# Mutations at the interface of a minibinder with HypA

The target is the hydrogenase maturation factor HypA from Anaerolineae.

Target sequence: MVYTEEEYQQKRPKLMHELSITAHLLDLALQHGAAVNARRVTDLYLVIGDLSSMVDESVQFYWDMITPGTLAEGAQLHFERVPIKMRCLTCNQEFTPPKGTFGCSLCGSDQVRIIGGDEFRLDSIGVECDQPLEMEKGT

Starting binder sequence: QPDGLEIGPAKDKDGKPKNAVILDKDPSPEALEELRRILRENPGFRVIIQLDENGNPIIFLKPQ

Computed backbone of the complex, before any changes:
Amino acid sequence: MVYTEEEYQQKRPKLMHELSITAHLLDLALQHGAAVNARRVTDLYLVIGDLSSMVDESVQFYWDMITPGTLAEGAQLHFERVPIKMRCLTCNQEFTPPKGTFGCSLCGSDQVRIIGGDEFRLDSIGVECDQPLEMEKGT
Amino acid sequence: QPDGLEIGPAKDKDGKPKNAVILDKDPSPEALEELRRILRENPGFRVIIQLDENGNPIIFLKPQ
């Protein structure tokens, strides 16, 4: 894709952010896997809020690029999406706004606060340890 | 029992209490070796390393 210089400068920090975040996920997975003498990392369980600019496809793309040759090669990424959640400051109800809307759909107030949907975290890691590297198999 | 390792109940991702191995974020070498011993003595279990809000690992052994 060809960008003007101005468009490229606006997009460049986002691209570096997504790669940097994905590399951090890999580092965490390898660190915890090594700590338990895992034979391989099989699964990562991610929680991503809908307010995050991180999209599943971007994380998956960088993951596939950086994991070959590591304990996490072939690991499956599991994405749990967390919807945007708001609280109306007038009627005190919590709700998820319909797409493209703003304000409380229950009472019509525009006095709302965002209370959820900005998450990005690694929740848990699945590993295989059935045959540790130092365990000798009997015959 | 080594410092920085505790065996006890923790909530899994479904909110259900399960027995788990709970570690400090920077566990001692002795705590890591005890964890590795527990895993060696329980082959064939699925191992899930859950991270709490501070990055401390909580280790669940789940039957297949």
């Amino acid at each position: 894709m060809v960008y003007t210089e101005e468009e490229y400068q606006q997009k460049r920090p986002k691209l570096m952010h997504e790669l940097s975040i994905t590399a951090h996920l890999l580092d965490l997975a390898l660190q915890h896997g090594a700590a338990v003498n895992a034979r391989r990392v099989t699964d990562l369980y991610l929680v991503i809020g809908d307010l995050s600019s991180m999209v599943d496809e971007s994380v998956q793309f960088y993951w596939d690029m950086i994991t070959p040759g590591t304990l996490a090669e072939g690991a499956q990424l599991h994405f749990e999406r967390v919807p945007i959640k708001m609280r109306c400051l007038t009627c005190n109800q919590e709700f998820t706004p319909p797409k493209g809307t703003f304000g409380c759909s229950l009472c019509g107030s525009d006095q709302v606060r965002i209370i959820g949907g900005d998450e990005f975290r690694l929740d848990s890691i699945g590993v295989e340890c059935d045959q540790p590297l130092e365990m000798e198999k009997g015959t | 029992q080594p410092d920085g390792l505790e065996i006890g109940p923790a909530k899994d991702k479904d909110g259900k209490p399960k027995n788990a191995v709970i570690l400090d974020k920077d566990p001692s070498p002795e705590a890591l070796e005890e964890l590795r011993r527990i895993l060696r003595e329980n082959p064939g279990f699925r191992v899930i390393i859950q991270l709490d809000e501070n990055g401390n690992p909580i280790i669940f052994l789940k039957p297949q």

All structures and outcomes here are computational predictions, untested by experiment.

## The binder's third strand and its neighbours

Trial 1 applies F45P+V47I+G55Y to the starting binder. Loop residue F45 has no stable target contact, V47 in strand 3 pairs backbones with target V127, and G55 in strand 4 grazes target H32. The predicted effect on binding is positive, and the variant becomes the parent sequence.

P45 now pairs backbones with target C129, while I47 keeps its pairing and packs against target V36 and C129. Y55 lies against target L28 and L122 and hydrogen-bonds to the latter's backbone. Binder K25 gains a backbone hydrogen bond to target Q31, though binder L35 and R36 lose contact with target V36. Longer pairing and added nonpolar burial probably help, but no single mutation can be credited.

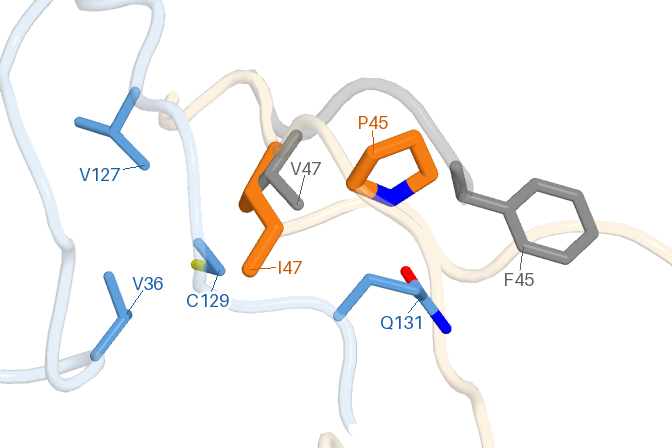
V47I and F45P near target V36, V127, C129 and Q131, with old side chains gray, new ones orange and target residues blue. Only one of the repeated predictions is pictured each time, with dashes for its possible hydrogen bonds; a bond that most other predictions lack is treated as absent in the text.

Trial 2 makes L51D in strand 3, where leucine rests against target H32 and L122 and pairs backbones with target D123. The variant is predicted to be a far poorer binder than the parent sequence. It cannot be placed reliably on the target, plausibly because burying a carboxylate is costly.

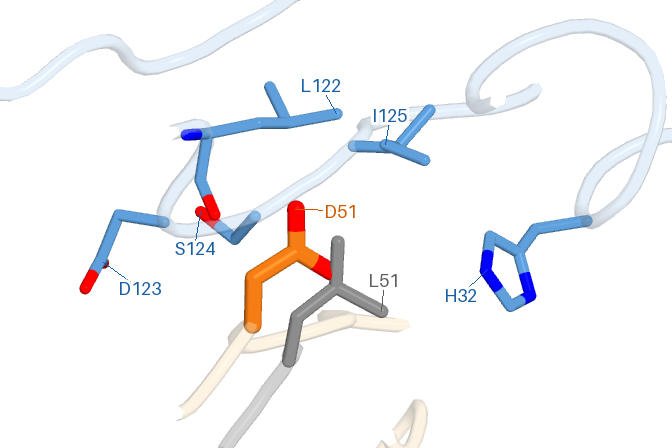
L51D, overlaid on the earlier design's pose, near target H32, L122 and D123.

Trial 3 makes G44L at a loop residue that only brushes target C129 and Q131. In the modelled complex, this change enhances affinity, and it joins the parent sequence. L44 still only brushes C129, and binder Y55 gains packing against target R121. The local contacts do not explain the gain.

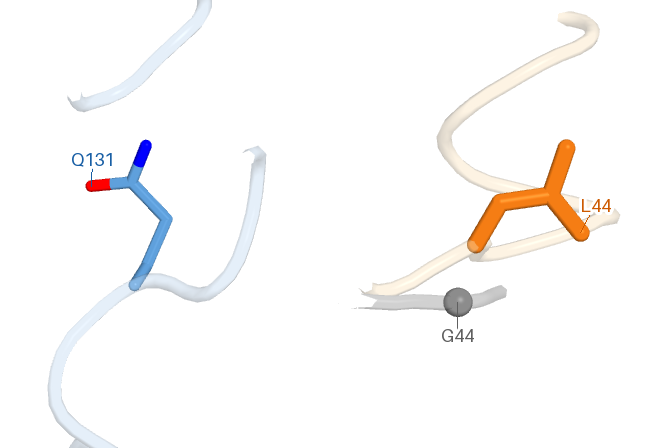
G44L beside target Q131.

## The binder's helix and the adjoining strand

Trial 4 examines L35R+I47V+I49S. Binder helix residue L35 contacts target A35, I47 contacts target C129, and I49 packs against target H32 and V36 while pairing with target I125. Predicted binding is greatly diminished, and no dependable pose emerges. Loss of nonpolar packing is a likely cause, though the mutations cannot be separated.

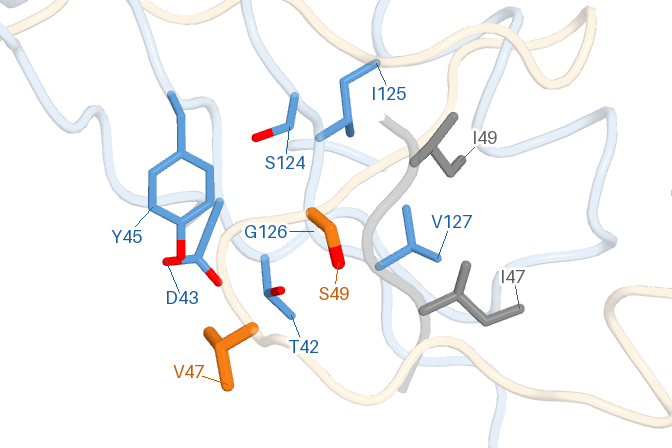
I49S and I47V, overlaid on the earlier design's pose, near target Y45, I125 and V127.

Trial 5 combines R36H+P45D+I47V. Binder R36 hydrogen-bonds to the backbone of target A34 and A35 and lies against A35 and N37, while binder P45 and I47 both meet target C129. Introducing these mutations is expected to lower binding sharply. The backbone pairing survives, but histidine lacks the bond to A34, and binder R46 loses its bond to target T42. Binder I59 gains contact with target V36. Pairing alone appears insufficient, and the loss of proline's rigidity may contribute.

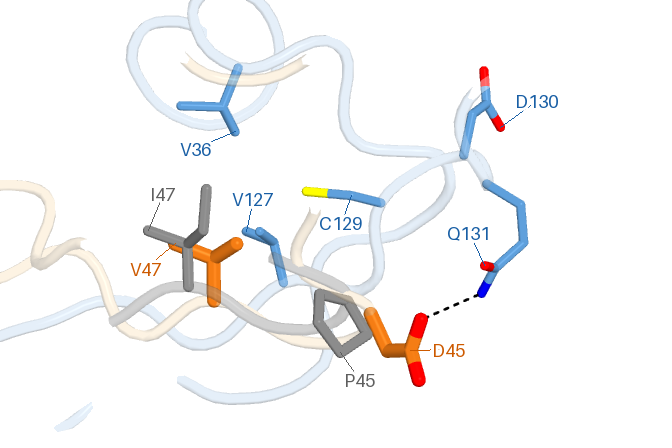
I47V and P45D near target V36, V127, C129 and D130.

Trial 6 makes L35Y, replacing the helix leucine that touches target A35. The prediction classes it as strongly affinity-reducing. No reliable complex results, which suggests that the space between the two helices cannot take a bulky ring.

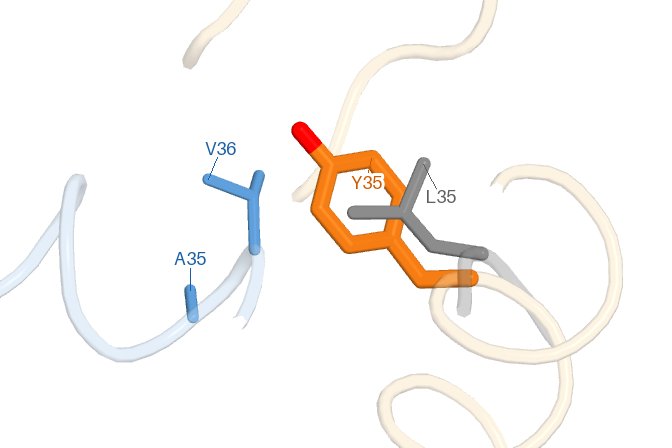
L35Y beside target A35 and V36.

Trial 7 makes R36K, replacing the arginine bonded to the backbone of target A34 and A35. The computed effect on binding is neutral, and the parent sequence stands. Lysine loses those bonds but still lies against target A35 and N37, so a long, positive side chain may matter more than the bonds.

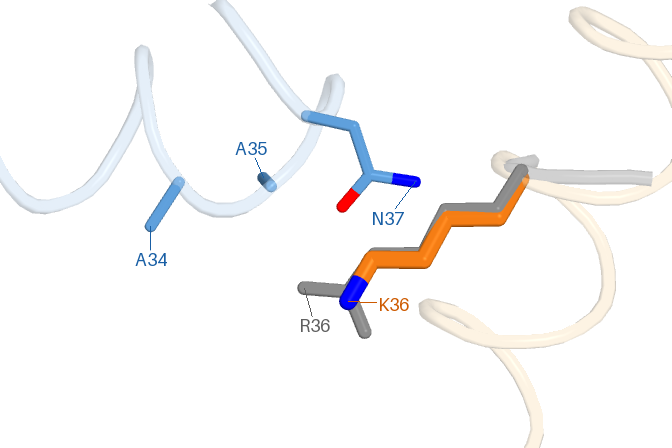
R36K beside target A34, A35 and N37.

## The two faces of the paired strands

Trial 8 makes R46Y in strand 3, where arginine hydrogen-bonds to target T42 and forms a salt bridge with target D43. The variant is predicted to bind on par with the parent sequence and is not kept. Tyrosine hydrogen-bonds to both residues and lies across target G126, V127 and E128, perhaps offsetting the lost charge pair.

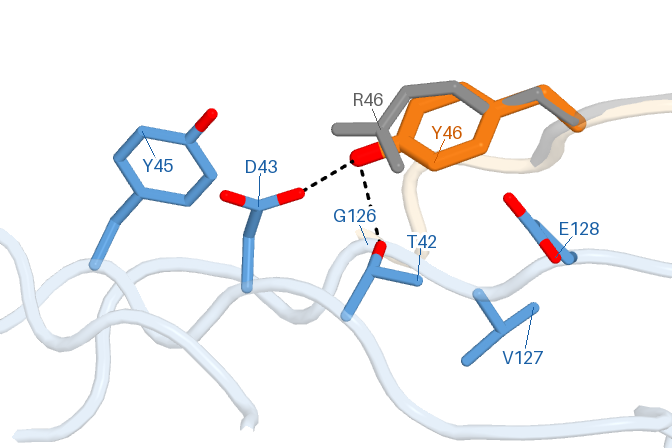
R46Y near target T42, D43 and G126 to E128.

Trial 9 combines K13V+L32H+I47V. Binder loop residue K13 forms a salt bridge with target D123 and a hydrogen bond with target S124, L32 touches target A35, and I47 touches target C129. In the modelled complex, the change greatly reduces affinity. The new histidine and V47 retain their predecessors' contacts, whereas V13 has no lasting contact. The lost polar interactions may be responsible, but K13V is not tested alone.

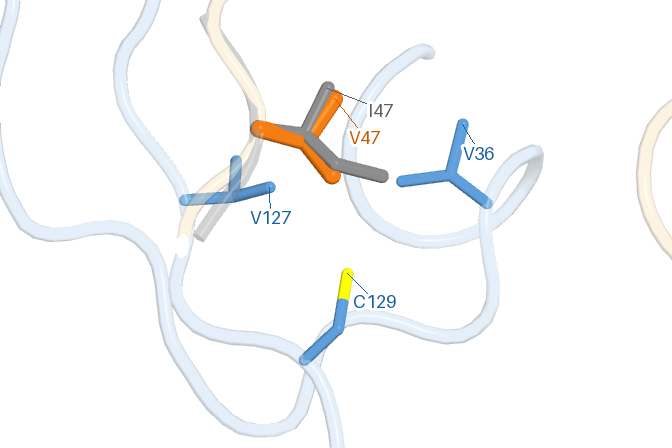
I47V near target V36, V127 and C129.

Trial 10 examines L51Q, at the leucine packed against target H32 and L122. Predicted binding is greatly diminished. Glutamine keeps the pairing with target D123 but trades the packing for hydrogen bonds to H32 and the L122 backbone. Binder K25 and Y55 lose their hydrogen bonds, while binder P43 gains contact with target P132. Together with L51D, this implies that the site needs a nonpolar side chain, since even an uncharged polar one fares badly.

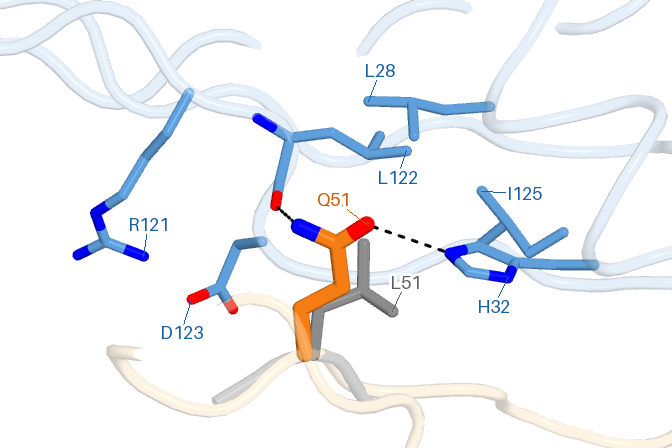
L51Q near target L28, H32, L122 and D123.

Trial 11 makes I47S, where isoleucine pairs with target V127 and packs against target C129. Introducing serine is expected to lower binding. The pairing persists without the packing. Binder Y55 gains packing against target L122, but other contacts go, including the salt bridge from binder K13 to target D123. Nonpolar bulk here probably helps to seat the strand.

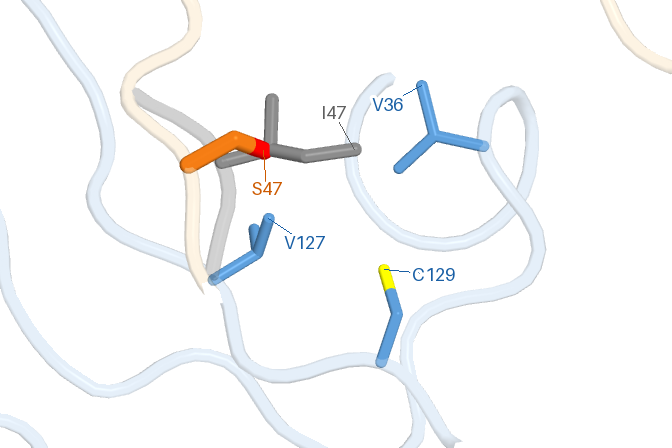
I47S near target V36, V127 and C129.

Trial 12 combines L32E+I49H+E53K. Binder L32 contacts target A35, I49 sits against target H32 and V36, and loop residue E53 skims target R121. The set is predicted to be strongly affinity-reducing, and its placement is uncertain. As in trial 4, a more polar residue at binder position 49 is a plausible but unisolated cause.

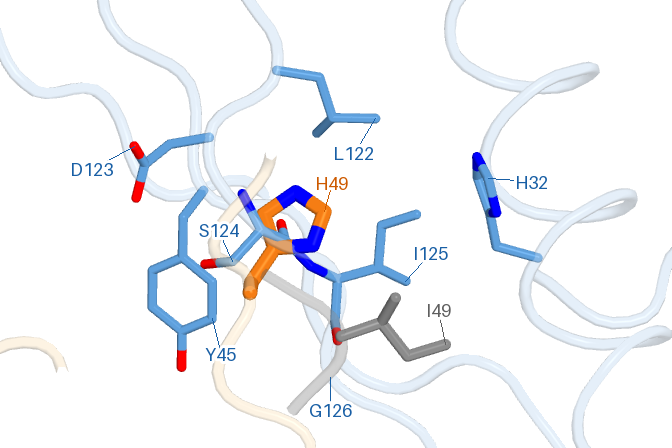
I49H, overlaid on the earlier design's pose, near target H32, Y45 and I125.

## The flanking loops and the strand between them

Trial 13 combines L44G+P45K+R46A. Binder L44 lightly touches target C129, P45 pairs with that residue's backbone, and R46 engages target T42 and D43. The predicted effect on binding is strongly negative, with no trustworthy pose. The set undoes the gain of trial 3 and removes both the proline and a salt bridge, any of which could contribute.

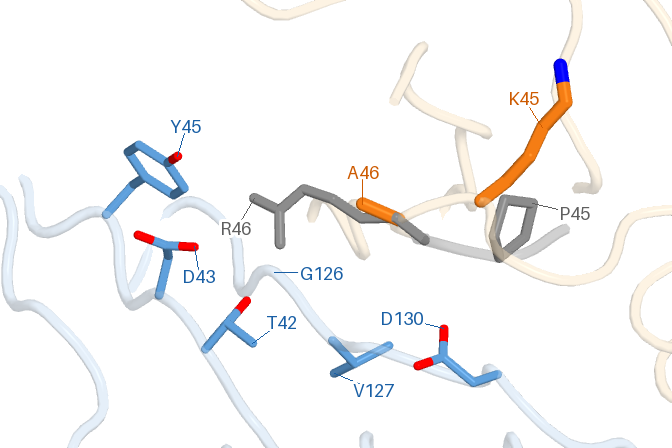
R46A and P45K near target T42, D43, V127 and D130.

Trial 14 makes E53Q at the loop glutamate that scarcely reaches target R121. The variant is expected to bind about as well as the parent sequence, which is retained. Q53 has no persistent contact, while binder P43 and Y55 gain packing against target P132 and L122, respectively. The negative charge seems dispensable.

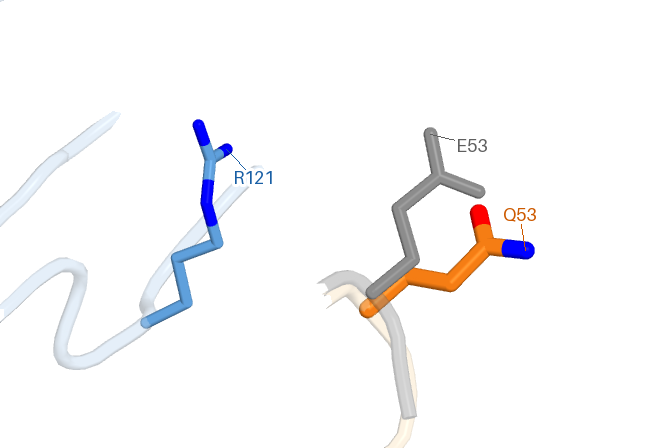
E53Q beside target R121.

Trial 15 combines P45K+Q50L+Y55T. Binder P45 pairs with target C129, Q50 grazes target D123 and S124, and Y55 packs against target L28 and R121 and bonds to the target L122 backbone. For the modelled complex, this change greatly reduces affinity and leaves the pose unresolved. Replacing the proline and tyrosine may loosen both ends of the strand pairing, though each mutation's share is unknown.

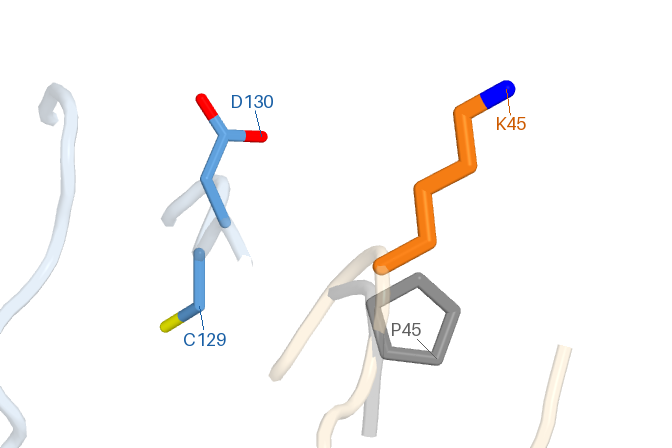
P45K beside target C129 and D130.

Trial 16 examines R46K, at the arginine that engages target T42 and D43. Predicted binding is essentially unaffected, and the mutation is not adopted. Lysine keeps only the salt bridge to D43, suggesting that the bond to T42 is optional.

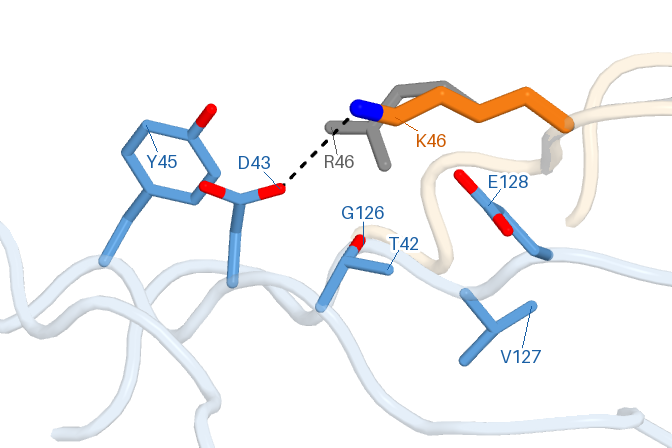
R46K near target T42, D43 and Y45.

Trial 17 makes I48L at a strand 3 residue in marginal contact with target S124, I125 and G126. Introducing leucine is expected to leave binding intact, and the parent sequence stays. L48 packs against target Y45 and S124, but this exchange of similar side chains apparently adds little.

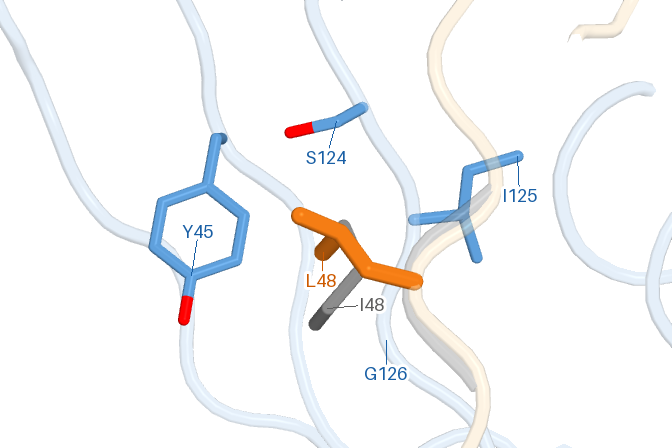
I48L near target Y45 and S124 to G126.

## The interface as a whole

The best design is that of trial 3, which carries G44L+F45P+V47I+G55Y. It is predicted to bind far better than the starting binder, and its interface is modelled with confidence.

Final binder sequence: QPDGLEIGPAKDKDGKPKNAVILDKDPSPEALEELRRILRENPLPRIIIQLDENYNPIIFLKPQ

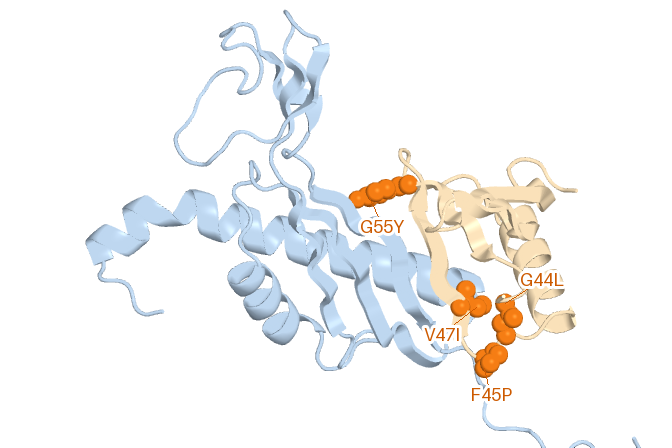
The final complex, with the target pale blue, the binder pale orange and side chains that differ from the start as orange spheres.

The predictions favor a binder that extends the target's sheet, with binder positions 45, 47, 49 and 51 pairing with the backbone of target C129, V127, I125 and D123. Along this edge they favor nonpolar side chains. The evidence is clearest for leucine at 51 and isoleucine at 47, whereas support for I49, P45 and the neighbouring Y55 comes only from combined mutations. Leucine is preferred to glycine at binder position 44, for unclear reasons.

In the binder's helix, the predictions favor leucine over tyrosine at 35 and accept arginine or lysine at 36. Binder position 46 accepts arginine, lysine or tyrosine, all of which reach target D43, and conservative changes at 48 and 53 are tolerated. Binder K13 may be worth keeping opposite target D123. The changes to avoid are polar or charged residues at binder position 51 and probably 49, a small polar residue at 47, and a bulky ring at 35.